# Antibody Fv variants against bacterial 4-oxalocrotonate tautomerase

Target, 4-oxalocrotonate tautomerase: MPTYTVRTSTGRLGPDARASLAHAITSAHTVATGAPGFFAQVVFEEVDTDRHFVGGTPIADELVFVHGQIRAGRTPEQKVALLDALSGVVREVLGVPRRTVWVYLVDLPPADMIEYGYVLPAAGEEAEWLASLDDDTRSYLAPD

Starting Fv, with heavy (HC) and light (LC) chains each numbered sequentially: VH: QITLKESGPTLVKPTQTLTLTCTFSGFSIDTSIHSYSWIRQPPGKALEWLASIFLVDKKYYNPSLKSRLTVTKDTSKNQVVLTMTNMDPVDTATYYCARSYSLRFEYWGQGTLVTVSS VL: DIQMTQSPSSLSTSVGDRVTITCRASQDILDELAWYQQKPGKAPKLLIYDNDKLFSGVASRFSGSGSGTDFTFTISSLQPEDVATYFCQQTFNALPTFGQGTKLEIK

Co-folded model of the target and the binder:
């Protein structure tokens, strides 16, 4: 399950904008990776503009920073597609210049990740992993 | 194969409301990351963007026409609908729908000519 | 809103010639520019986005350059099928605007 942290200036996003971005980021993940995207976590953070610097000075343009923590095992082509999809949907939802949306992806080994109390599976082992979960967790992650 | 098709009246009287429908084939507008736009072109003149609707129902309208425009999405029919009120002869144009990504218009319908006259 | 000004308004040149069309934005739009080709009676076709990136399936003889307010579209060697009107469009914000177009003809 990927986690995307979205950082903006304090007060920049209202509840509707946050909901729109969470949906758009989840959809971008699904399209770019082919993975079921309804597991994507999106978390919002705010920073006061007097605490955000570029080149040693307070930022001149408000930035939207998307930090994606994803399971390792994506190809370079998939990561390029994911970067493009994330930046595209974020800038369209907000109506902002492409330059103001920054996206970083970090690969995490699944063995270094725990979700719902279980260490995550390697790419391609998802079905076996899901079958090994307790009934409550399995039903939550893969509703019928 | 991605296709876009505009449909609606080709002749409208002044003051009437125009409703145009764009029907999409080859993908679902419900699950795509794209936005959908309406652009018009008066005969022999430049393109003019009218409205866009994004994945999450975020909408943008041309500020000079905003009070006259409504764009909606019907995912069950795979359609996007433009409504433009109070039509005038200066609104005579070819109306295009387009699928957009990152604010560029990557795929276009063939367009429909709408004539506004008495 | 951001106004886009193209020049020339029309151009007539020979097959094999290099063609140059310019587009000027009323404000700094970084590299947020697209170019379209429109043949008579047809919808526009995207050629170039983000100033210098070719859209899928577009011939390599088309290119874009520039930044900020001044942009150039180039056809390195004009082909008969390139007869069309060419438009620029800013993609800087969610209120897209187009240039008036440049008609390209072959002598």
């Amino acid at each position: 399950m990927p986690t995307y942290t979205v950082r903006t200036s304090t007060g920049r996003l209202g509840p509707d904008a946050r909901a729109s971005l969470a949906h758009a980021i989840t959809s971008a993940h699904t399209v770019a990776t082919g993975a079921p995207g309804f597991f994507a976590q999106v978390v919002f953070e705010e920073v006061d503009t007097d605490r955000h610097f570029v080149g040693g000075t307070p930022i001149a343009d408000e930035l939207v920073f998307v930090h994606g923590q994803i399971r390792a095992g994506r190809t370079p082509e998939q990561k390029v597609a994911l970067l493009d999809a994330l930046s595209g949907v974020v800038r369209e939802v907000l109506g902002v210049p492409r330059r103001t949306v920054w996206v970083y992806l970090v690969d995490l080994p699944p063995a270094d990740m725990i979700e719902y109390g279980y260490v995550l599976p390697a790419a391609g082992e998802e079905a076996e992993w899901l079958a090994s979960l307790d009934d409550d967790t399995r039903s939550y992650l893969a509703p019928d | 194969q991605i296709t876009l098709k505009e449909s609606g009246p080709t002749l409208v009287k002044p003051t009437q409301t125009l409703t145009l429908t764009c029907t999409f084939s080859g993908f679902s507008i419900d699950t795509s990351i794209h936005s959908y736009s309406w652009i018009r072109q008066p005969p022999g003149k430049a393109l003019e963007w009218l409205a866009s609707i994004f994945l999450v129902d975020k909408k943008y309208y041309n500020p000079s026409l905003k009070s006259r425009l409504t764009v909606t999405k019907d995912t069950s029919k795979n359609q996007v609908v433009l409504t433009m009120t109070n039509m005038d002869p200066v609104d005579t144009a070819t109306y295009y729908c387009a699928r957009s990504y990152s604010l560029r218009f990557e795929y276009w319908g063939q367009g429909t000519l709408v004539t506004v006259s008495s | 809103d951001i106004q886009m000004t193209q020049s020339p308004s029309s151009l007539s040149t020979s097959v094999g010639d290099r063609v140059t069309i310019t587009c000027r934005a009323s404000q700094d739009i970084l590299d947020e520019l697209a170019w379209y080709q429109q043949k008579p009676g047809k919808a526009p076709k995207l050629l170039i986005y983000d100033n210098d990136k070719l859209f899928s399936g577009v011939a390599s003889r088309f290119s874009g350059s520039g930044s900020g307010t001044d942009f150039t579209f180039t056809i390195s060697s004009l082909q008969p099928e390139d007869v069309a009107t060419y438009f620029c469009q800013q993609t800087f914000n969610a209120l897209p605007t187009f240039g008036q177009g440049t008609k390209l003809e072959i002598k």

All structures and binding outcomes described here were predicted by computation, and none came from an assay.

1. HC Tyr101, in CDR-H3, was changed to Glu. The tyrosine had rested against target Asp84, hydrogen bonding to that residue and to the backbone of target Ala85. Upon this mutation, the complex was predicted to form about as readily, and the starting design remained the incumbent. The glutamate only grazed target Glu92, and LC Ala94 lost contact with target Gly95. The lost contacts did not explain the tie, though they may have been worth little.

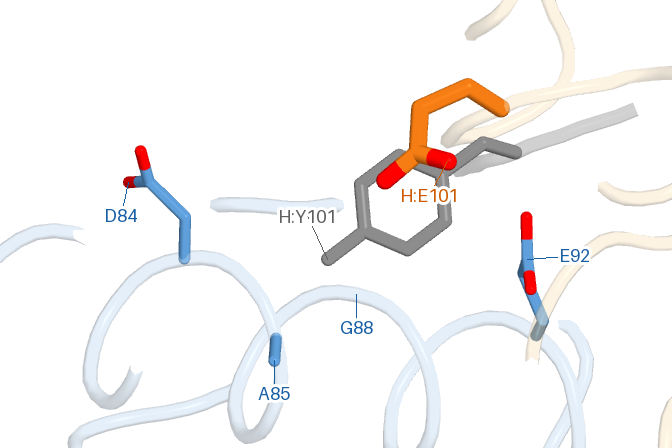
HC Tyr101 to Glu, with the old side chain in gray, the new one in orange and target Asp84, Ala85, Gly88 and Glu92 in blue. These views use one predicted model apiece and draw its polar contacts as dashes; the discussion ignores those that don't recur across predictions.

2. LC Glu32, in CDR-L1, was changed to Asn. The glutamate had formed salt bridges with target Arg91 and Arg98, also lying against the latter and hydrogen bonding to its backbone. Once Asn was introduced, the predicted interaction weakened greatly, and the mutation was dropped. The variant could not be placed reliably on the target. Removing a negative charge beside the arginines was the likely cause, although Asn was also shorter.

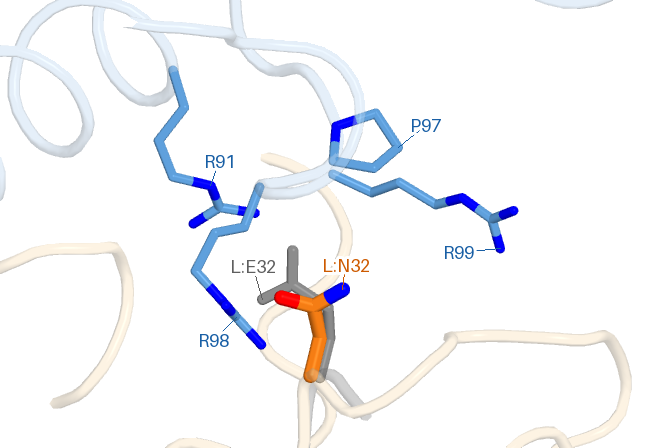
LC Glu32 to Asn, overlaid on the earlier design's pose, with target Arg91, Pro97, Arg98 and Arg99.

3. HC Ser35, a CDR-H1 residue that had only brushed target Glu92, was changed to His. The binder bearing this mutation was predicted to underperform the incumbent by a wide margin and was set aside. No dependable binding geometry emerged. With so little direct contact to lose, the likelier problem was that the imidazole ring needed more room than the site offered.

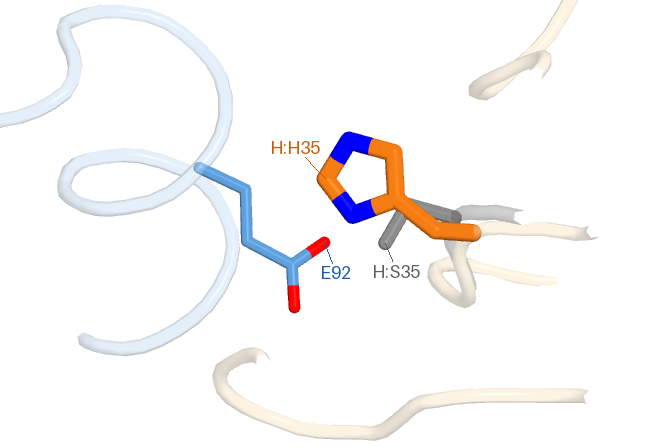
HC Ser35 to His, with target Glu92.

4. HC Ile33, in CDR-H1, was changed to Trp. The isoleucine had sat on a mostly nonpolar helical patch formed by target Ser27, Val31, Ala85 and Val89. This mutation worsened predicted binding and was not kept. The variant's position on the target was uncertain, but the rigid indole was plausibly too bulky for a surface that accommodated a compact, branched side chain.

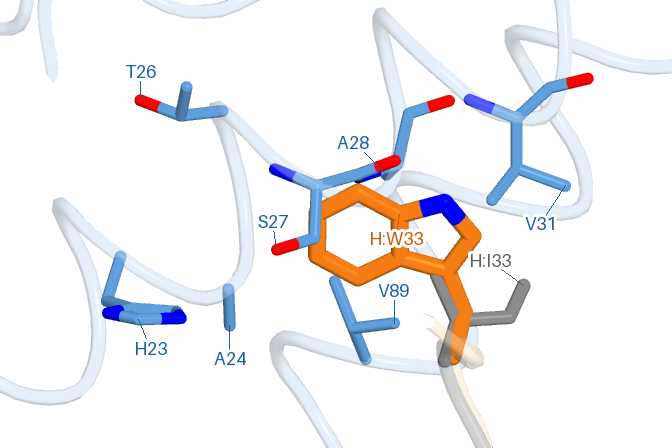
HC Ile33 to Trp, overlaid on the earlier design's pose, with target residues including Ala24, Ser27, Ala28, Val31 and Val89.

5. LC Glu32, the salt-bridge partner of target Arg91 and Arg98, was changed to Gln. The mutation sharply weakened computed binding, and the incumbent stood. There was no trustworthy model of the new contacts. Because Gln had the length of Glu and could still hydrogen bond, this step pointed to charge as the missing property.

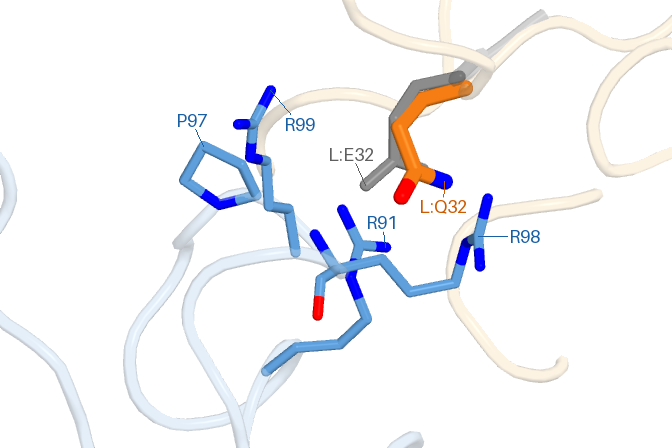
LC Glu32 to Gln, superimposed on the earlier design's pose, with target Arg91, Pro97, Arg98 and Arg99.

6. LC Glu32 was changed to Val, putting a nonpolar group in place of the carboxylate that had met target Arg91 and Arg98. Following this mutation, the modelled complex showed severely impaired binding, and Glu was retained. The binder again had no well-defined placement. Amide and hydrocarbon replacements had fared alike, consistent with the arginines needing an acidic partner here.

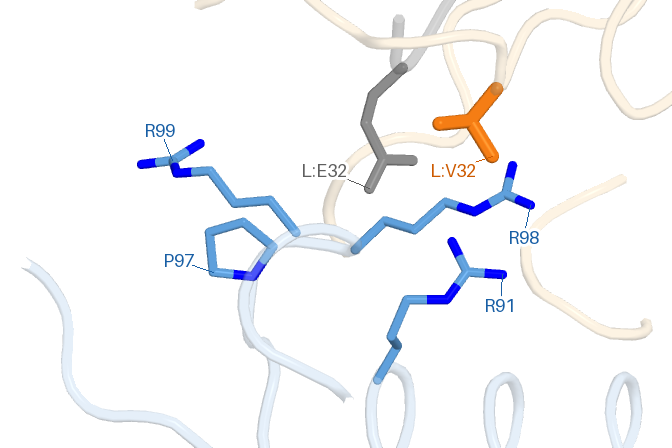
LC Glu32 to Val, with target Arg91, Pro97, Arg98 and Arg99.

7. HC Leu103, in CDR-H3, was changed to Tyr. The leucine had lain against target Arg91 and Glu92, with its backbone hydrogen bonded to the latter. Upon this mutation, the complex was predicted to form more readily, and the variant became the incumbent. The tyrosine gave up that backbone bond but kept the packing, extended it to target Gly95 and hydrogen bonded to the backbones of target Arg91 and Val96. Elsewhere, HC Tyr60 gained contact with target Gly95 and a bond to the backbone of target Glu92, while the LC Phe92 backbone bonded to target Arg91. A ring tipped with a hydroxyl probably suited the exposed backbone where the target helix gave way to a loop.

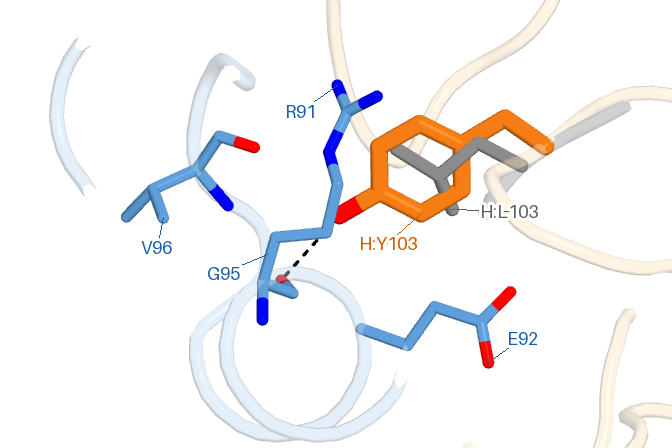
HC Leu103 to Tyr, with target Arg91, Glu92, Gly95 and Val96.

8. HC Ile33, which had touched target Ser27, Val31, Ala85 and Val89, was changed to Phe. Once Phe was introduced, the modelled interaction weakened, so Ile stayed. The ring covered much the same patch, exchanging target Ser27 for Ala28. That exchange did not obviously explain the loss, but together with step 4 it suggested that aromatic bulk fitted less well than an aliphatic shape.

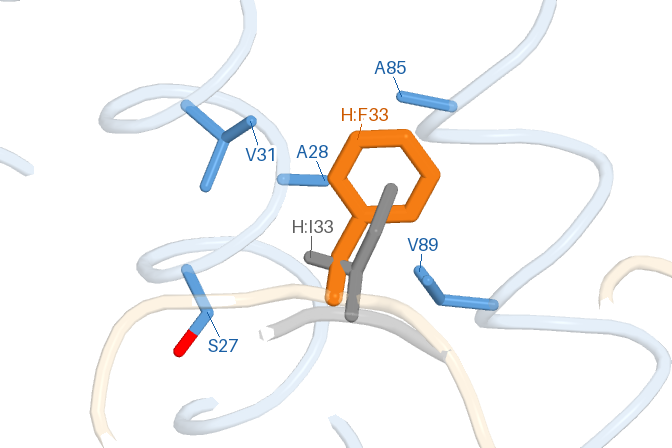
HC Ile33 to Phe, with target Ser27, Ala28, Val31, Ala85 and Val89.

9. LC Phe92, in CDR-L3, was changed to Ser. The phenylalanine had leaned on target Pro97 and hydrogen bonded through its backbone to target Arg91. The binder bearing Ser underperformed the incumbent in the predictions and was discarded. The backbone bond survived while the proline contact disappeared, which implied that nonpolar packing by the ring had been useful in itself.

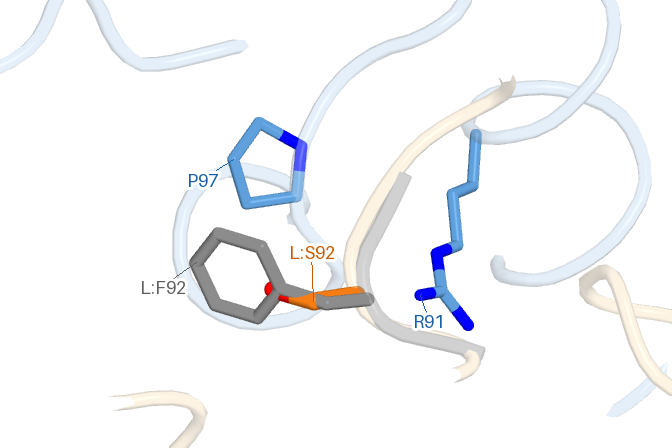
LC Phe92 to Ser, with target Arg91 and Pro97.

10. HC Tyr60, in CDR-H2, was changed to Asn. The tyrosine had touched target Gly95 and hydrogen bonded to the backbones of target Glu92, Val93 and Gly95. This mutation worsened expected binding and was not carried forward. Asn made no lasting target contact, probably because it was too short to reach the end of the helix. The surrounding interface also shifted. HC Val56 left target Ser20 and His23, and HC Ser102 lost its backbone bond to target Glu92. New contacts from HC Ile33, Ser35 and Phe54 apparently did not compensate.

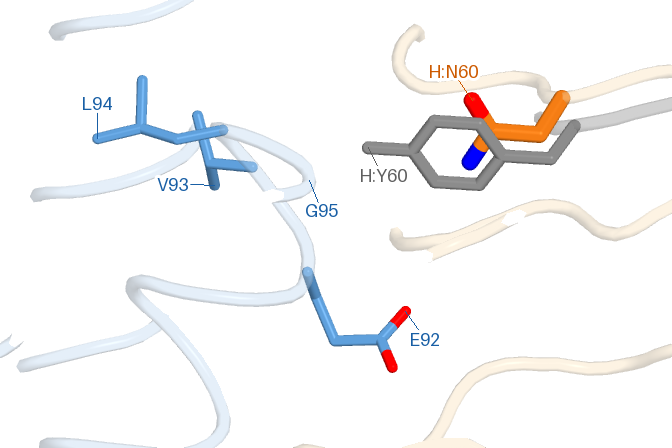
HC Tyr60 to Asn, with target Glu92, Val93, Leu94 and Gly95.

11. HC Tyr101 was changed to Trp. In the incumbent, the tyrosine had contacted target Asp84 and Gly88 and hydrogen bonded to the backbone of the former. The mutation improved predicted binding and joined HC Tyr103 in a new incumbent. The tryptophan hydrogen bonded to target Asp84 and spread across target Ala85, Gly88, Val89 and Glu92. HC Leu55 also reached target Val89, and LC Phe92 reached target Arg99. The small alanine and glycine likely left a shallow helical face that the broad indole covered better than Tyr or Glu could.

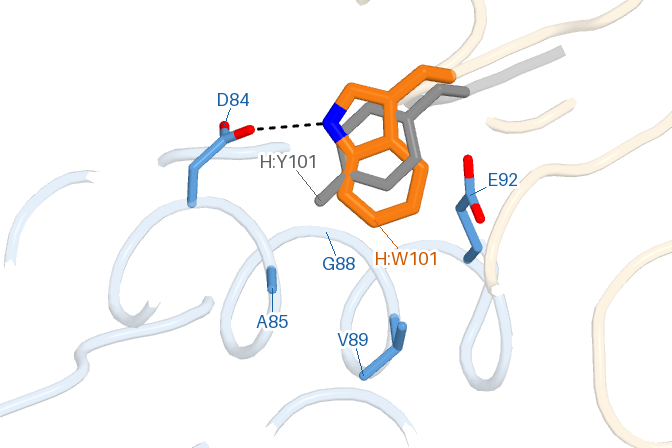
HC Tyr101 to Trp, with target Asp84, Ala85, Gly88, Val89 and Glu92.

12. HC Ser35, still in only marginal contact with target Glu92, was changed to Ile. Following this mutation, the complex showed impaired binding in the computation, and Ser was kept. The isoleucine pressed against target Glu92, but HC Leu55 parted from target Val89, HC Lys58 parted from target Val93, and HC Tyr60 lost its bond to the backbone of target Gly95. As with His, added bulk seemed the likely problem, here perhaps compounded by placing hydrocarbon beside a carboxylate.

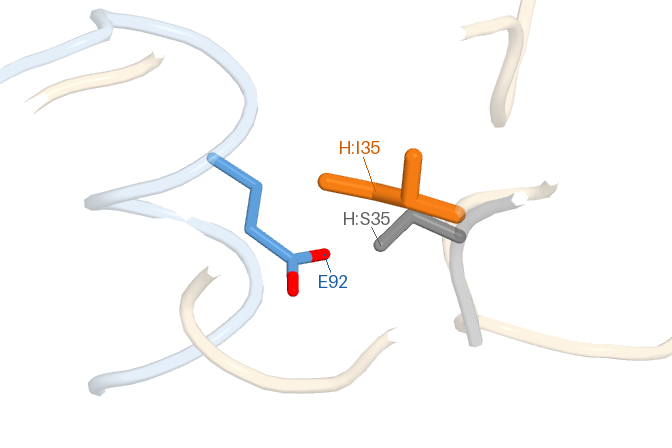
HC Ser35 to Ile, with target Glu92.

13. HC Ser102, in CDR-H3, was changed to Asn. The serine had hydrogen bonded to target Arg91 and, through its backbone, to target Glu92. Upon this mutation, the complex was expected to form about as readily, and the incumbent was unchanged. Asn reproduced the same bonds, so one short polar residue apparently served as well as the other.

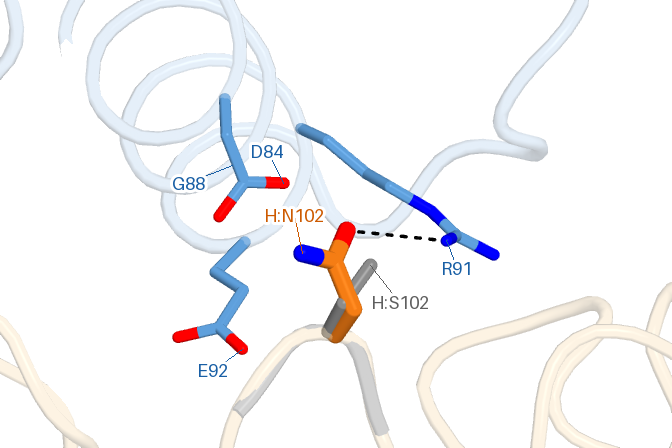
HC Ser102 to Asn, with target Asp84, Gly88, Arg91 and Glu92.

14. HC Ser102, with its bonds to target Arg91 and Glu92, was changed to Gln. Once Gln was introduced, the predicted interaction strengthened, and this variant became the incumbent. The glutamine kept the backbone bond to target Glu92, hydrogen bonded to target Asp84 instead of Arg91, and lay over target Gly88. HC Ser35 also gained a hydrogen bond to target Glu92. The extra methylene relative to Asn probably let the amide reach farther along the helix.

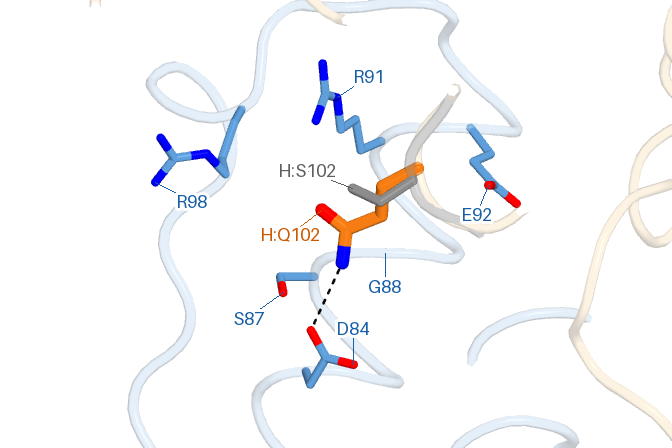
HC Ser102 to Gln, with target Asp84, Ser87, Gly88, Arg91, Glu92 and Arg98.

15. LC Asp50, a CDR-L2 residue that had formed a salt bridge with target Arg98, was changed to Glu. The binder bearing this mutation was predicted to perform much like the incumbent, and Asp was retained. Glu preserved the salt bridge and added packing against the same arginine, whose flexible side chain could presumably meet an acid of either length.

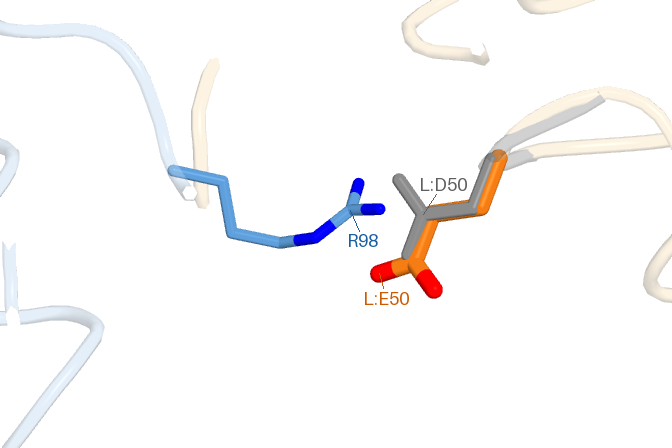
LC Asp50 to Glu, with target Arg98.

The best design was the incumbent from step 14, which combined HC Tyr101 to Trp, HC Ser102 to Gln and HC Leu103 to Tyr. It was predicted to bind far better than the starting Fv, and its interface was modelled with confidence.

Its sequence: VH: QITLKESGPTLVKPTQTLTLTCTFSGFSIDTSIHSYSWIRQPPGKALEWLASIFLVDKKYYNPSLKSRLTVTKDTSKNQVVLTMTNMDPVDTATYYCARSWQYRFEYWGQGTLVTVSS VL: DIQMTQSPSSLSTSVGDRVTITCRASQDILDELAWYQQKPGKAPKLLIYDNDKLFSGVASRFSGSGSGTDFTFTISSLQPEDVATYFCQQTFNALPTFGQGTKLEIK

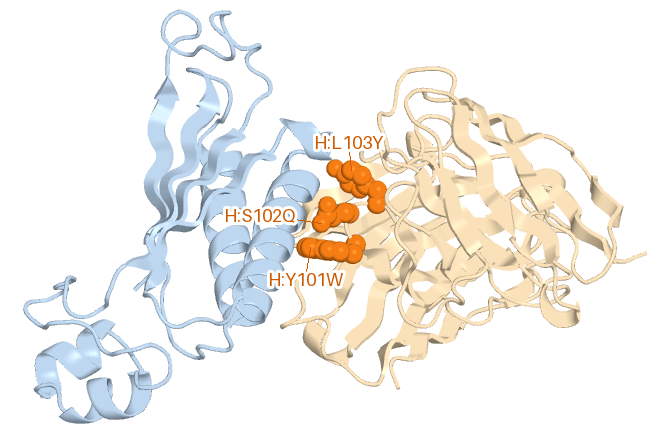
The whole final complex, with the target in pale blue, the binder in pale orange and the side chains that differ from the start as orange spheres.

Overall, the predictions favored a CDR-H3 that covered the target helix from Asp84 to Glu92 and the loop beyond it. That meant a broad Trp at HC 101 over the helix's small residues, a long polar Gln at HC 102 reaching target Asp84, and Tyr at HC 103 bonding to the backbone at the helix end. HC Tyr60 and LC Phe92 met the adjoining target loop at Gly95 and Pro97, and a small polar replacement at either position reduced predicted binding.

Opposite target Arg91 and Arg98, the predictions favored acidic LC residues. LC Glu32 was especially sensitive, since every neutral replacement tried carried a large penalty. LC 50 accepted Asp or Glu, while LC Asp31 also paired with target Arg98 but was never varied. In CDR-H1, the preference was for compact side chains, with Ile at HC 33 on the nonpolar patch and Ser at HC 35 beside target Glu92. The changes to avoid there were aromatic rings at HC 33 and added bulk at HC 35.